# Fitting a minibinder to a PAS domain protein

A mixed protein surface poses a double problem: its nonpolar side chains need covering, while its charged ones need either water or a polar partner. The site here, on a PAS domain-containing protein from the Bacteroidota/Chlorobiota group, is such a surface, built largely from helices and loops. The binder has 86 residues and meets it with its second and third helices. All structures and changes in binding described here are computed, not measured.

Target sequence: MTTPTPSVSIPDFGSASKSESPHVPVLTLDREGTIQDSNEPARRALEYSSEDSIDPCFFSHVHGRNLQRVMRDLAHMVSHRKQRARWLLRLRTGNGRWRWYRAVARNHLDHSSATIQVHLRPL

Starting binder: DEEEEEDEEEIEIILLLLEQIEKLEKEEESEESKIDAVLEKIDKVADTVPDRRSRKLFKPVFRLMVRLAEKIKKKKEKKKKKKKKQ

The two are predicted to dock like this:
Amino acid sequence: MTTPTPSVSIPDFGSASKSESPHVPVLTLDREGTIQDSNEPARRALEYSSEDSIDPCFFSHVHGRNLQRVMRDLAHMVSHRKQRARWLLRLRTGNGRWRWYRAVARNHLDHSSATIQVHLRPL
Amino acid sequence: DEEEEEDEEEIEIILLLLEQIEKLEKEEESEESKIDAVLEKIDKVADTVPDRRSRKLFKPVFRLMVRLAEKIKKKKEKKKKKKKKQ
Repeated sequence: MTTPTPSVSIPDFGSASKSESPHVPVLTLDREGTIQDSNEPARRALEYSSEDSIDPCFFSHVHGRNLQRVMRDLAHMVSHRKQRARWLLRLRTGNGRWRWYRAVARNHLDHSSATIQVHLRPL
Repeated sequence: DEEEEEDEEEIEIILLLLEQIEKLEKEEESEESKIDAVLEKIDKVADTVPDRRSRKLFKPVFRLMVRLAEKIKKKKEKKKKKKKKQ
């Protein structure tokens, strides 16, 4: 009558250790340059309030002098010719000003999420 | 919602850029040369048009660049397979 109680060990998914609360600002892009997600540090680094929306077009935030390099590097990531890019970018913030950032884009398009992750550090 | 009359001018400039890029895609030059030409046109537009909301219109340009880069990759993969047959 009594079934044996199975051990309540939940498999520890490796993805559970995925740095759930990274303090590093991260923007997550799809293969078209659309921002699919931004973490809270990224919103603060880009000077957006919790009520503001971030325009999902990454290119709209990039200063014109940086746009050529960004588009070239991202296009090569999408074509699987490039895995990482480092940029010194001016981005337009939510306060409407231009600010310098160090950026590292990492190509995760071959991952299940199919994304490009851009780590930002304001200068 | 704010109206921005200058957006119409910037949109027209970007639409002309897209037309030039469509003509460029049809040329018989290499995909690498086409990518370089697209980047040069983007740079000139970015220098003459202030940073504006109309920059969202660069997405079609980016799609073209991705298509060209994918063609380059496919050609290199075919060359690698041909060399392995040796």

Each variant is built on the incumbent, the best design so far, and compared with it. Swaps always refer to the binder.

## 1. F62I/A69R

In helix 3, F62 rests against target E32, F59, M71, L74, A75 and V78, while A69 grazes target A75, H76, S79 and R81. The modeled complex suggests that the pair loosens binding, and the binder has no reliable placement. Isoleucine probably covers less than the ring does, and arginine could crowd or repel target R81. Either might be responsible.

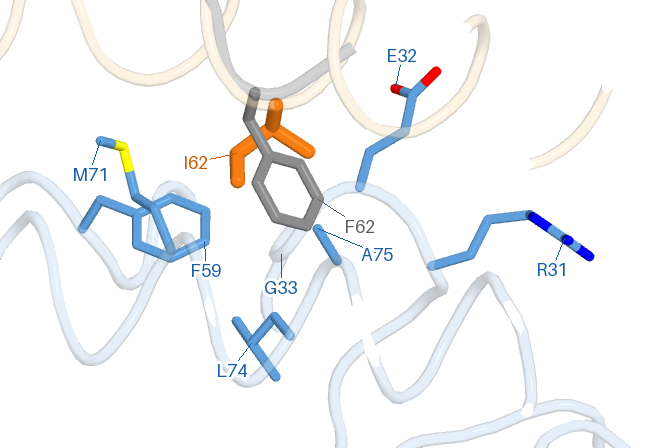
F62I beside target E32, F59, M71, L74 and A75, with the old side chain gray, the new one orange and target residues blue. Only one of the repeated predictions is pictured each time, with dashes for its possible hydrogen bonds; some don't hold up in repeat predictions, and the text doesn't count them.

## 2. A46G/R63L

A46, in helix 2, lies against target G64, and R63, in helix 3, forms a salt bridge with target E32. Computationally, this variant binds comparably to the incumbent, which stays. G46 only brushes target G64 and R65, and L63 leans on target E32. New salt bridges, from binder K59 to target E32 and binder D47 to target R65, may offset the lost one.

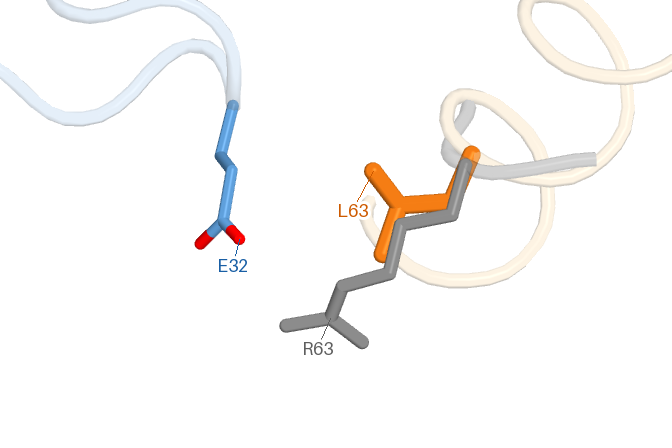
R63L beside target E32.

## 3. L39I/F62W

L39, in helix 2, packs against target Q68 and R72 and makes a backbone hydrogen bond to that glutamine. F62 covers the patch around target F59 and M71. The way I see it, the prediction is a loss for binding. No dependable pose emerges. Tryptophan may be too large for the patch, though the reshaped side chain at 39 could also be the cause.

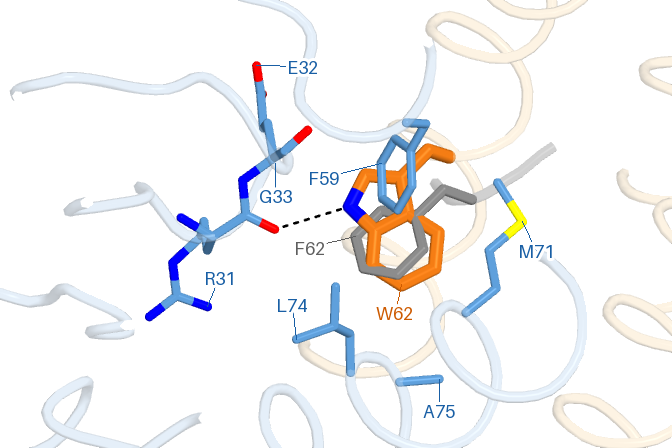
F62W with target E32, F59, M71, L74 and A75.

## 4. L39Q/D47G/R55Y/F62I

Besides L39 on target Q68 and R72 and F62 on its nonpolar patch, this changes D47 in helix 2, which has no steady contact, and R55 in helix 3, which touches target S60 and hydrogen-bonds to the backbone of target V62. The model suggests looser binding and cannot settle on a pose. With packing and hydrogen bonding disturbed together, I cannot single out a cause.

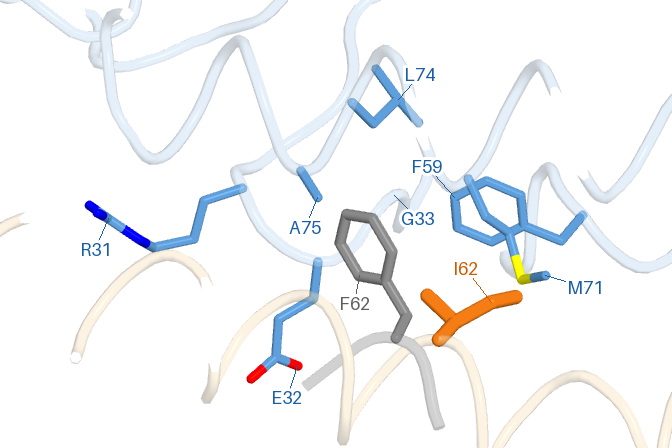
F62I against target E32, F59, M71, L74 and A75.

## 5. L39Y/K59E

L39 sits on target Q68 and R72, while K59, in helix 3, hydrogen-bonds to target T34 and touches target C57. Computationally, the variant compares unfavorably with the incumbent, and its docking is uncertain. Glutamate would bring negative charge near target E32, and tyrosine may be too bulky for the leucine's place.

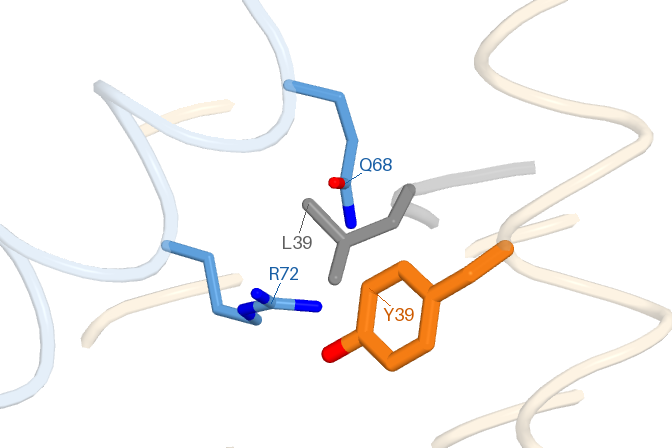
L39Y beside target Q68 and R72.

## 6. I42F/D51S

I42, in helix 2, packs against target L67 and M71. D51 lies in the following loop without a steady partner. I read this prediction as a large gain for binding, and the variant becomes the incumbent.

F42 touches only target L67, but binder F58 gains target C57 and S60, and binder K59 gains target E32. S51 still has no lasting contact. The ring may adjust how the helices sit, or serine may help the loop settle; the pair does not tell us which.

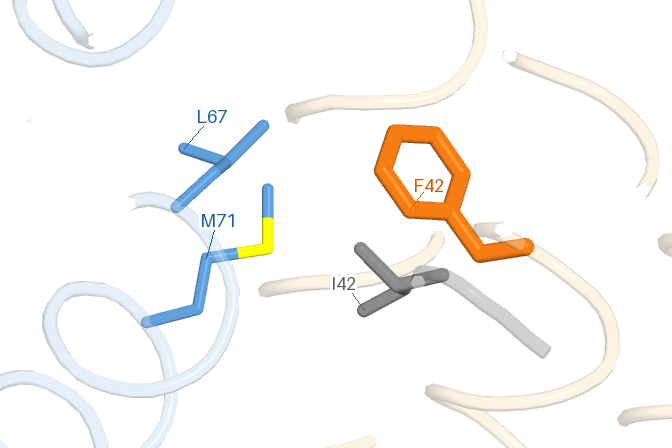
I42F with target L67 and M71.

## 7. D36L/F58M

D36, in helix 2, forms a salt bridge with target R72. F58, in helix 3, spreads across target C57, F59, S60, L67 and M71. The modeling suggests much looser binding, with no trustworthy pose. Leucine cannot pair with arginine, and flexible methionine is probably a poor substitute for a flat ring, so both swaps are suspect.

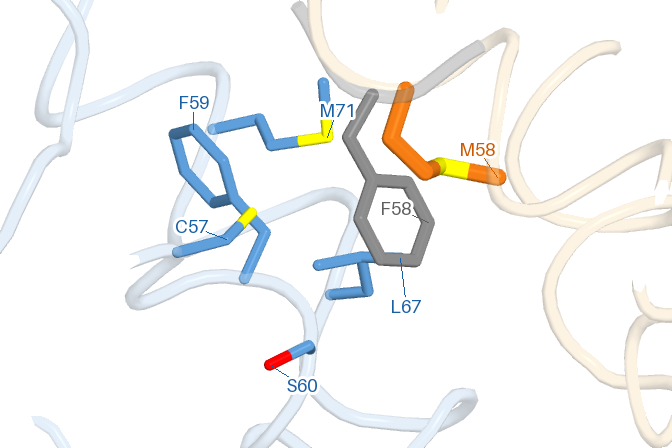
F58M among target C57, F59, S60, L67 and M71.

## 8. M65L

M65, in helix 3, packs against target M71 and R72. Computationally, the leucine variant binds more favorably and takes over as incumbent. L65 keeps target M71 and gives up target R72, so added contact does not explain the gain. Leucine has fewer rotatable bonds, and I suspect it covers the nonpolar surface at a smaller cost in flexibility.

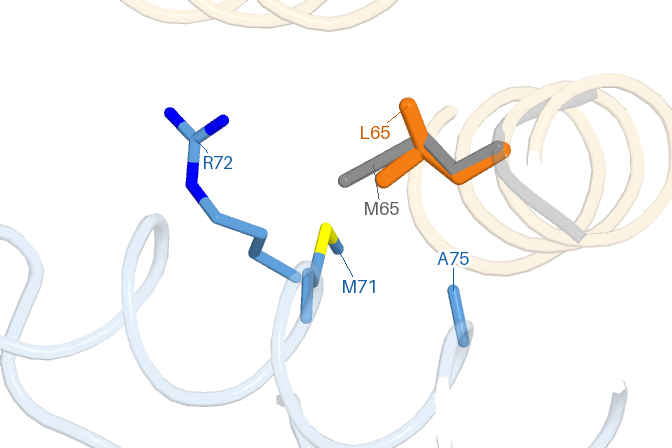
M65L near target M71, R72 and A75.

## 9. L39S/D43R

L39 now touches target Q68, M71 and R72 and retains its backbone hydrogen bond. D43, a helical turn away, packs against and hydrogen-bonds to target Q68. To my eye, this is a large predicted loss. S39 only packs on target Q68, and R43 moves to target G64. Both hydrogen bonds and some nonpolar cover disappear, which plausibly weakens the hold of helix 2.

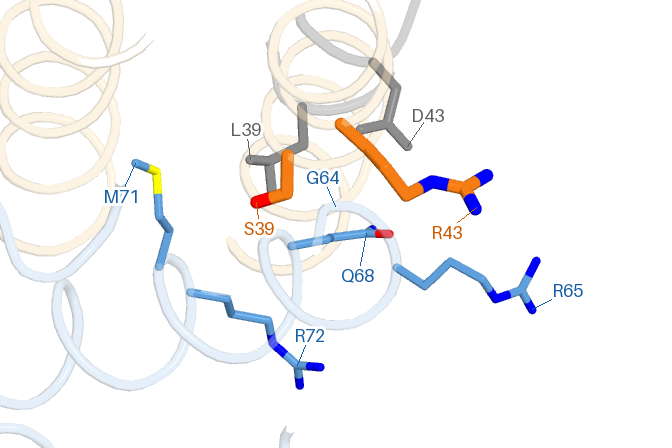
L39S and D43R with target G64, R65, Q68, M71 and R72.

## 10. K59D/V61H

K59 lies along target E32 and hydrogen-bonds to target T34, while V61, also in helix 3, just reaches target M71. The calculation suggests far looser binding and leaves the binder's position unresolved. As with K59E, an acid near target E32 may be repelled. Histidine also adds polar bulk beside the methionine, so charge need not be the whole explanation.

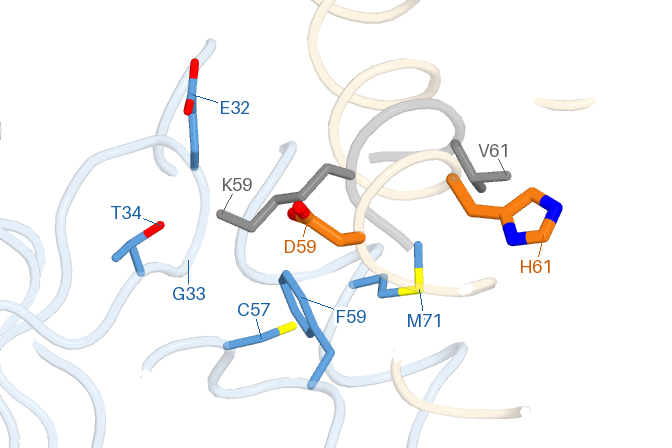
K59D and V61H near target E32, T34, C57, F59 and M71.

## 11. V49G/K85P

Neither V49, in the loop after helix 2, nor K85, at the end of helix 3, contacts the target steadily. Computationally, the variant binds less favorably than the incumbent.

G49 skims target W98, and P85 has no partner. Binder E32 gains target H76 and R81, and a backbone hydrogen bond to target Q68 passes from binder L39 to D36. Binder F58 loses target C57, and binder K59 loses target E32. A more flexible loop might let the helices slip, but the evidence is indirect.

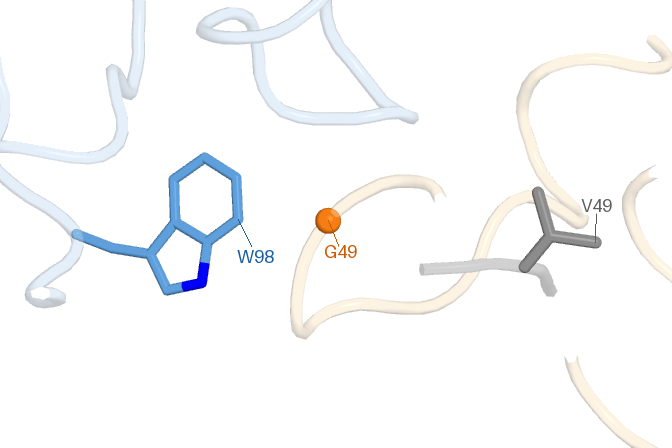
V49G near target W98, with the old binder laid onto the new pose.

## 12. F62V/L65M

F62 covers the patch running from target F59 to V78, and L65 rests on target M71. As I read the prediction, this is a large loss, and no convincing pose remains. Returning to methionine undoes a favorable swap, while valine probably leaves much of the ring's patch uncovered.

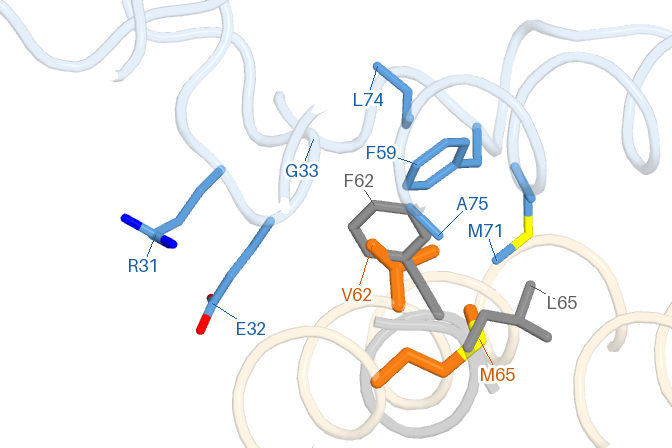
F62V and L65M with target E32, F59, M71, L74 and A75.

## 13. S30T

S30 sits in the loop before helix 2, with no steady target contact. The modeled complex suggests that threonine loosens binding.

T30 makes no contact either. Binder E32 and D47 gain salt bridges to target R81 and R65, and binder V49 reaches target R92. However, binder L39 loses its backbone hydrogen bond, and binder F58 and K59 lose packing as in variant 11. These distant changes offer no clear mechanism.

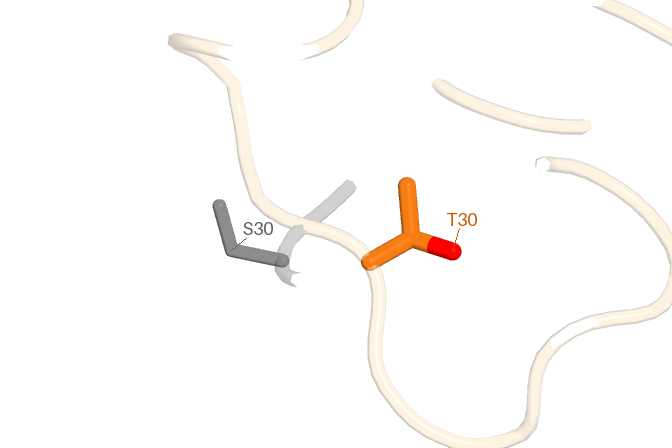
S30T, with no target residue close enough to be drawn.

## 14. L39I

L39 packs against target Q68, M71 and R72, with its backbone hydrogen bond to the glutamine. Computationally, isoleucine compares unfavorably. I39 keeps target Q68 and R72 but loses target M71 and the hydrogen bond, and binder F58 leaves target C57. The two side chains are isomers, so shape is the likely issue: branching next to the backbone shortens the reach and suits a helix less well.

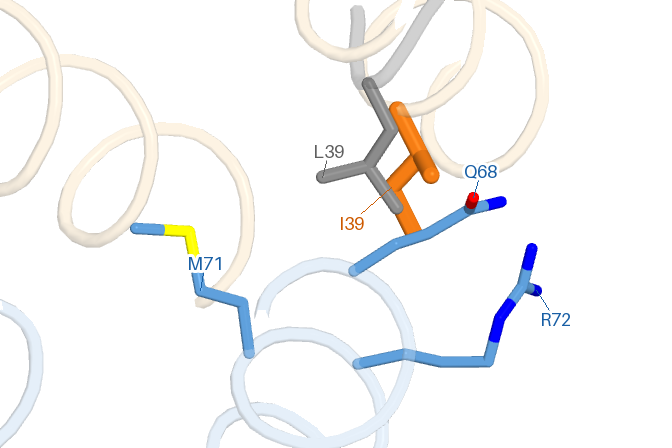
L39I beside target Q68, M71 and R72.

## 15. E5P/F42I

E5, in helix 1, has no steady contact, and F42 touches target L67. I take this prediction as a gain, and the variant becomes the incumbent.

P5 stays off the target, while I42 meets target L67, Q68 and M71. Binder A46 gains target G64 and L67, and binder D47 hydrogen-bonds to the backbone of target R65. Binder D36 loses its salt bridge, and binder F58 loses target C57 and F59. Helix 2 may seat better, though proline could contribute. Evidently the predicted advantage from variant 6 can survive without the ring at 42.

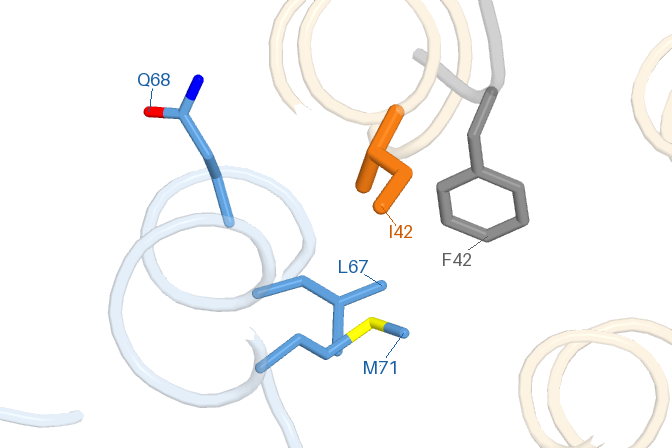
F42I with target L67, Q68 and M71.

## 16. R52Q/F58G

R52, early in helix 3, touches target S60 and hydrogen-bonds to the backbone of target T93, close to the like charge of target R92. F58 covers target L67 and M71. The model suggests much looser binding and finds no secure pose. Glycine removes the ring and tends to destabilize helices, which probably outweighs any relief of repulsion from glutamine.

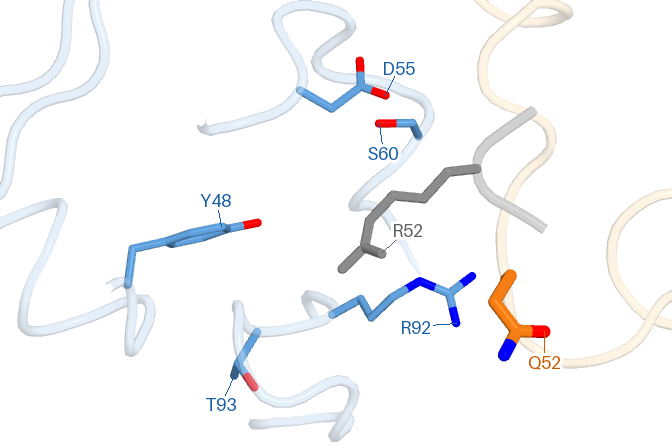
R52Q near target Y48, D55, S60, R92 and T93, with the variant laid onto the earlier design's pose.

## 17. E12R/E22S/S30T/E70I

E12 and E22, in helix 1, and the loop residue S30 have no steady contacts. E70, in helix 3, forms a salt bridge with target R31 and packs against target S79. Computationally, the combination binds favorably and becomes the incumbent.

I70 keeps target S79 without the salt bridge, and the other new residues stay off the target. Binder E32 pairs with target R81 and binder F58 regains target F59, although binder R52, R55 and K56 shed some packing and binder R55 nears the like charge of target R92. No swap can claim the gain. S30T was unfavorable alone on an earlier design, so it is either outweighed here or dependent on context.

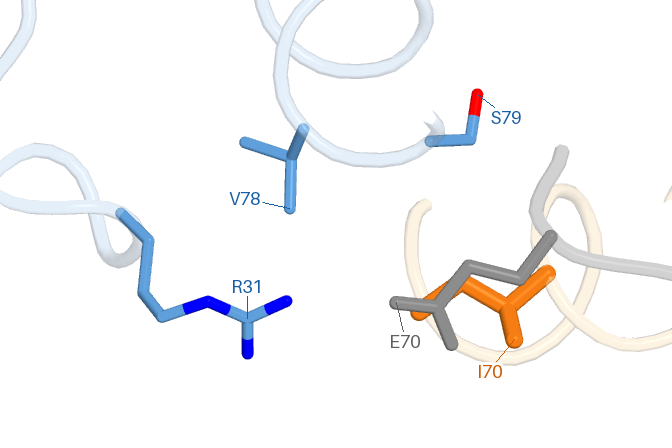
E70I near target R31, V78 and S79.

## 18. F58K/A69L

F58 packs against target F59 and L67, and A69 makes a backbone hydrogen bond to target R81. The way I see it, the predicted loss is large.

The pose shifts. K58 touches target F59, L67 and M71, and L69 meets target A75, H76 and H80. Binder E32 trades target R81 for R72 and H76, binder L39 loses its backbone hydrogen bond, and binder I42 leaves target M71. Burying a charge among nonpolar residues is probably costly, and leucine may push helix 3 aside.

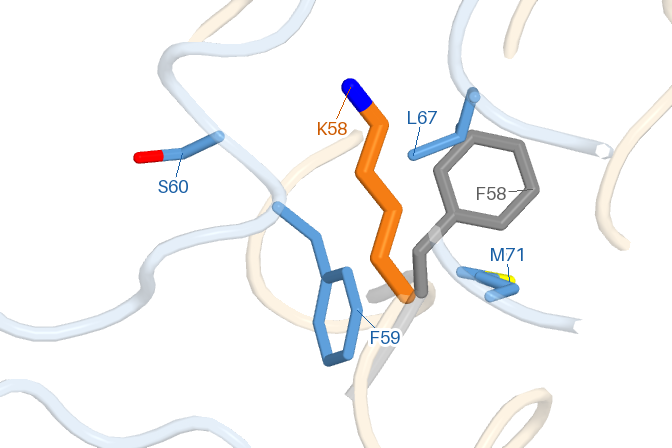
F58K with target F59, S60, L67 and M71.

## What the target wants

The best design is variant 17, which carries E5P/E12R/E22S/S30T/D51S/M65L/E70I relative to the start. Its interface is modeled with confidence, and it is predicted to bind far better than the starting binder.

Final binder: DEEEPEDEEEIRIILLLLEQISKLEKEEETEESKIDAVLEKIDKVADTVPSRRSRKLFKPVFRLLVRLAIKIKKKKEKKKKKKKKQ

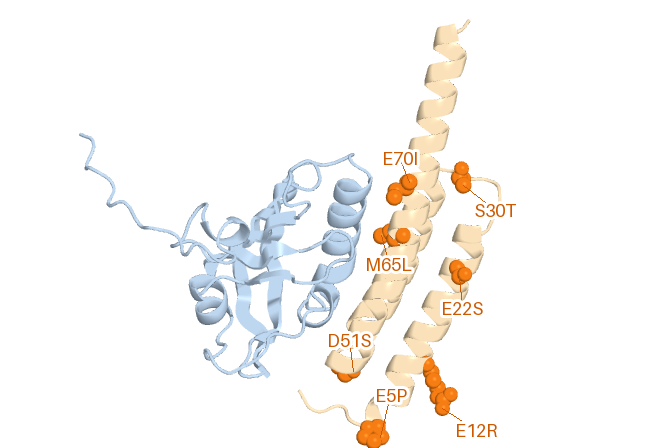
The whole final complex, with the target pale blue, the binder pale orange and side chains that differ from the start as orange spheres.

The predictions favor a nonpolar center over target F59, L67, M71, L74 and A75. Binder F58 and F62 supply the rings. Every variant replacing either fares worse, though always with other swaps present. The cleanest evidence favors leucine, over isoleucine at binder position 39 and over methionine at 65. Binder I42, V61 and V66 complete the cover, and position 42 also accepts phenylalanine.

Around that center, the favored design uses complementary polar groups. Binder K59 and R63 attend target T34 and E32, binder E32 and D47 pair with target R81 and R65, and binder K56 pairs with target D55. Binder D43 lies against target Q68, and binder R55 hydrogen-bonds to the backbone of target V62. Some salt bridges appear dispensable, since variants lacking those from binder positions 63 or 70 hold level or improve in the models.

On this evidence I would avoid an acid at binder position 59, extra bulk at 69, and any replacement of the rings at 58 and 62, bearing in mind that these warnings come from combined swaps. Loop positions deserve care too, because predicted binding can move even when the changed residue never touches the target.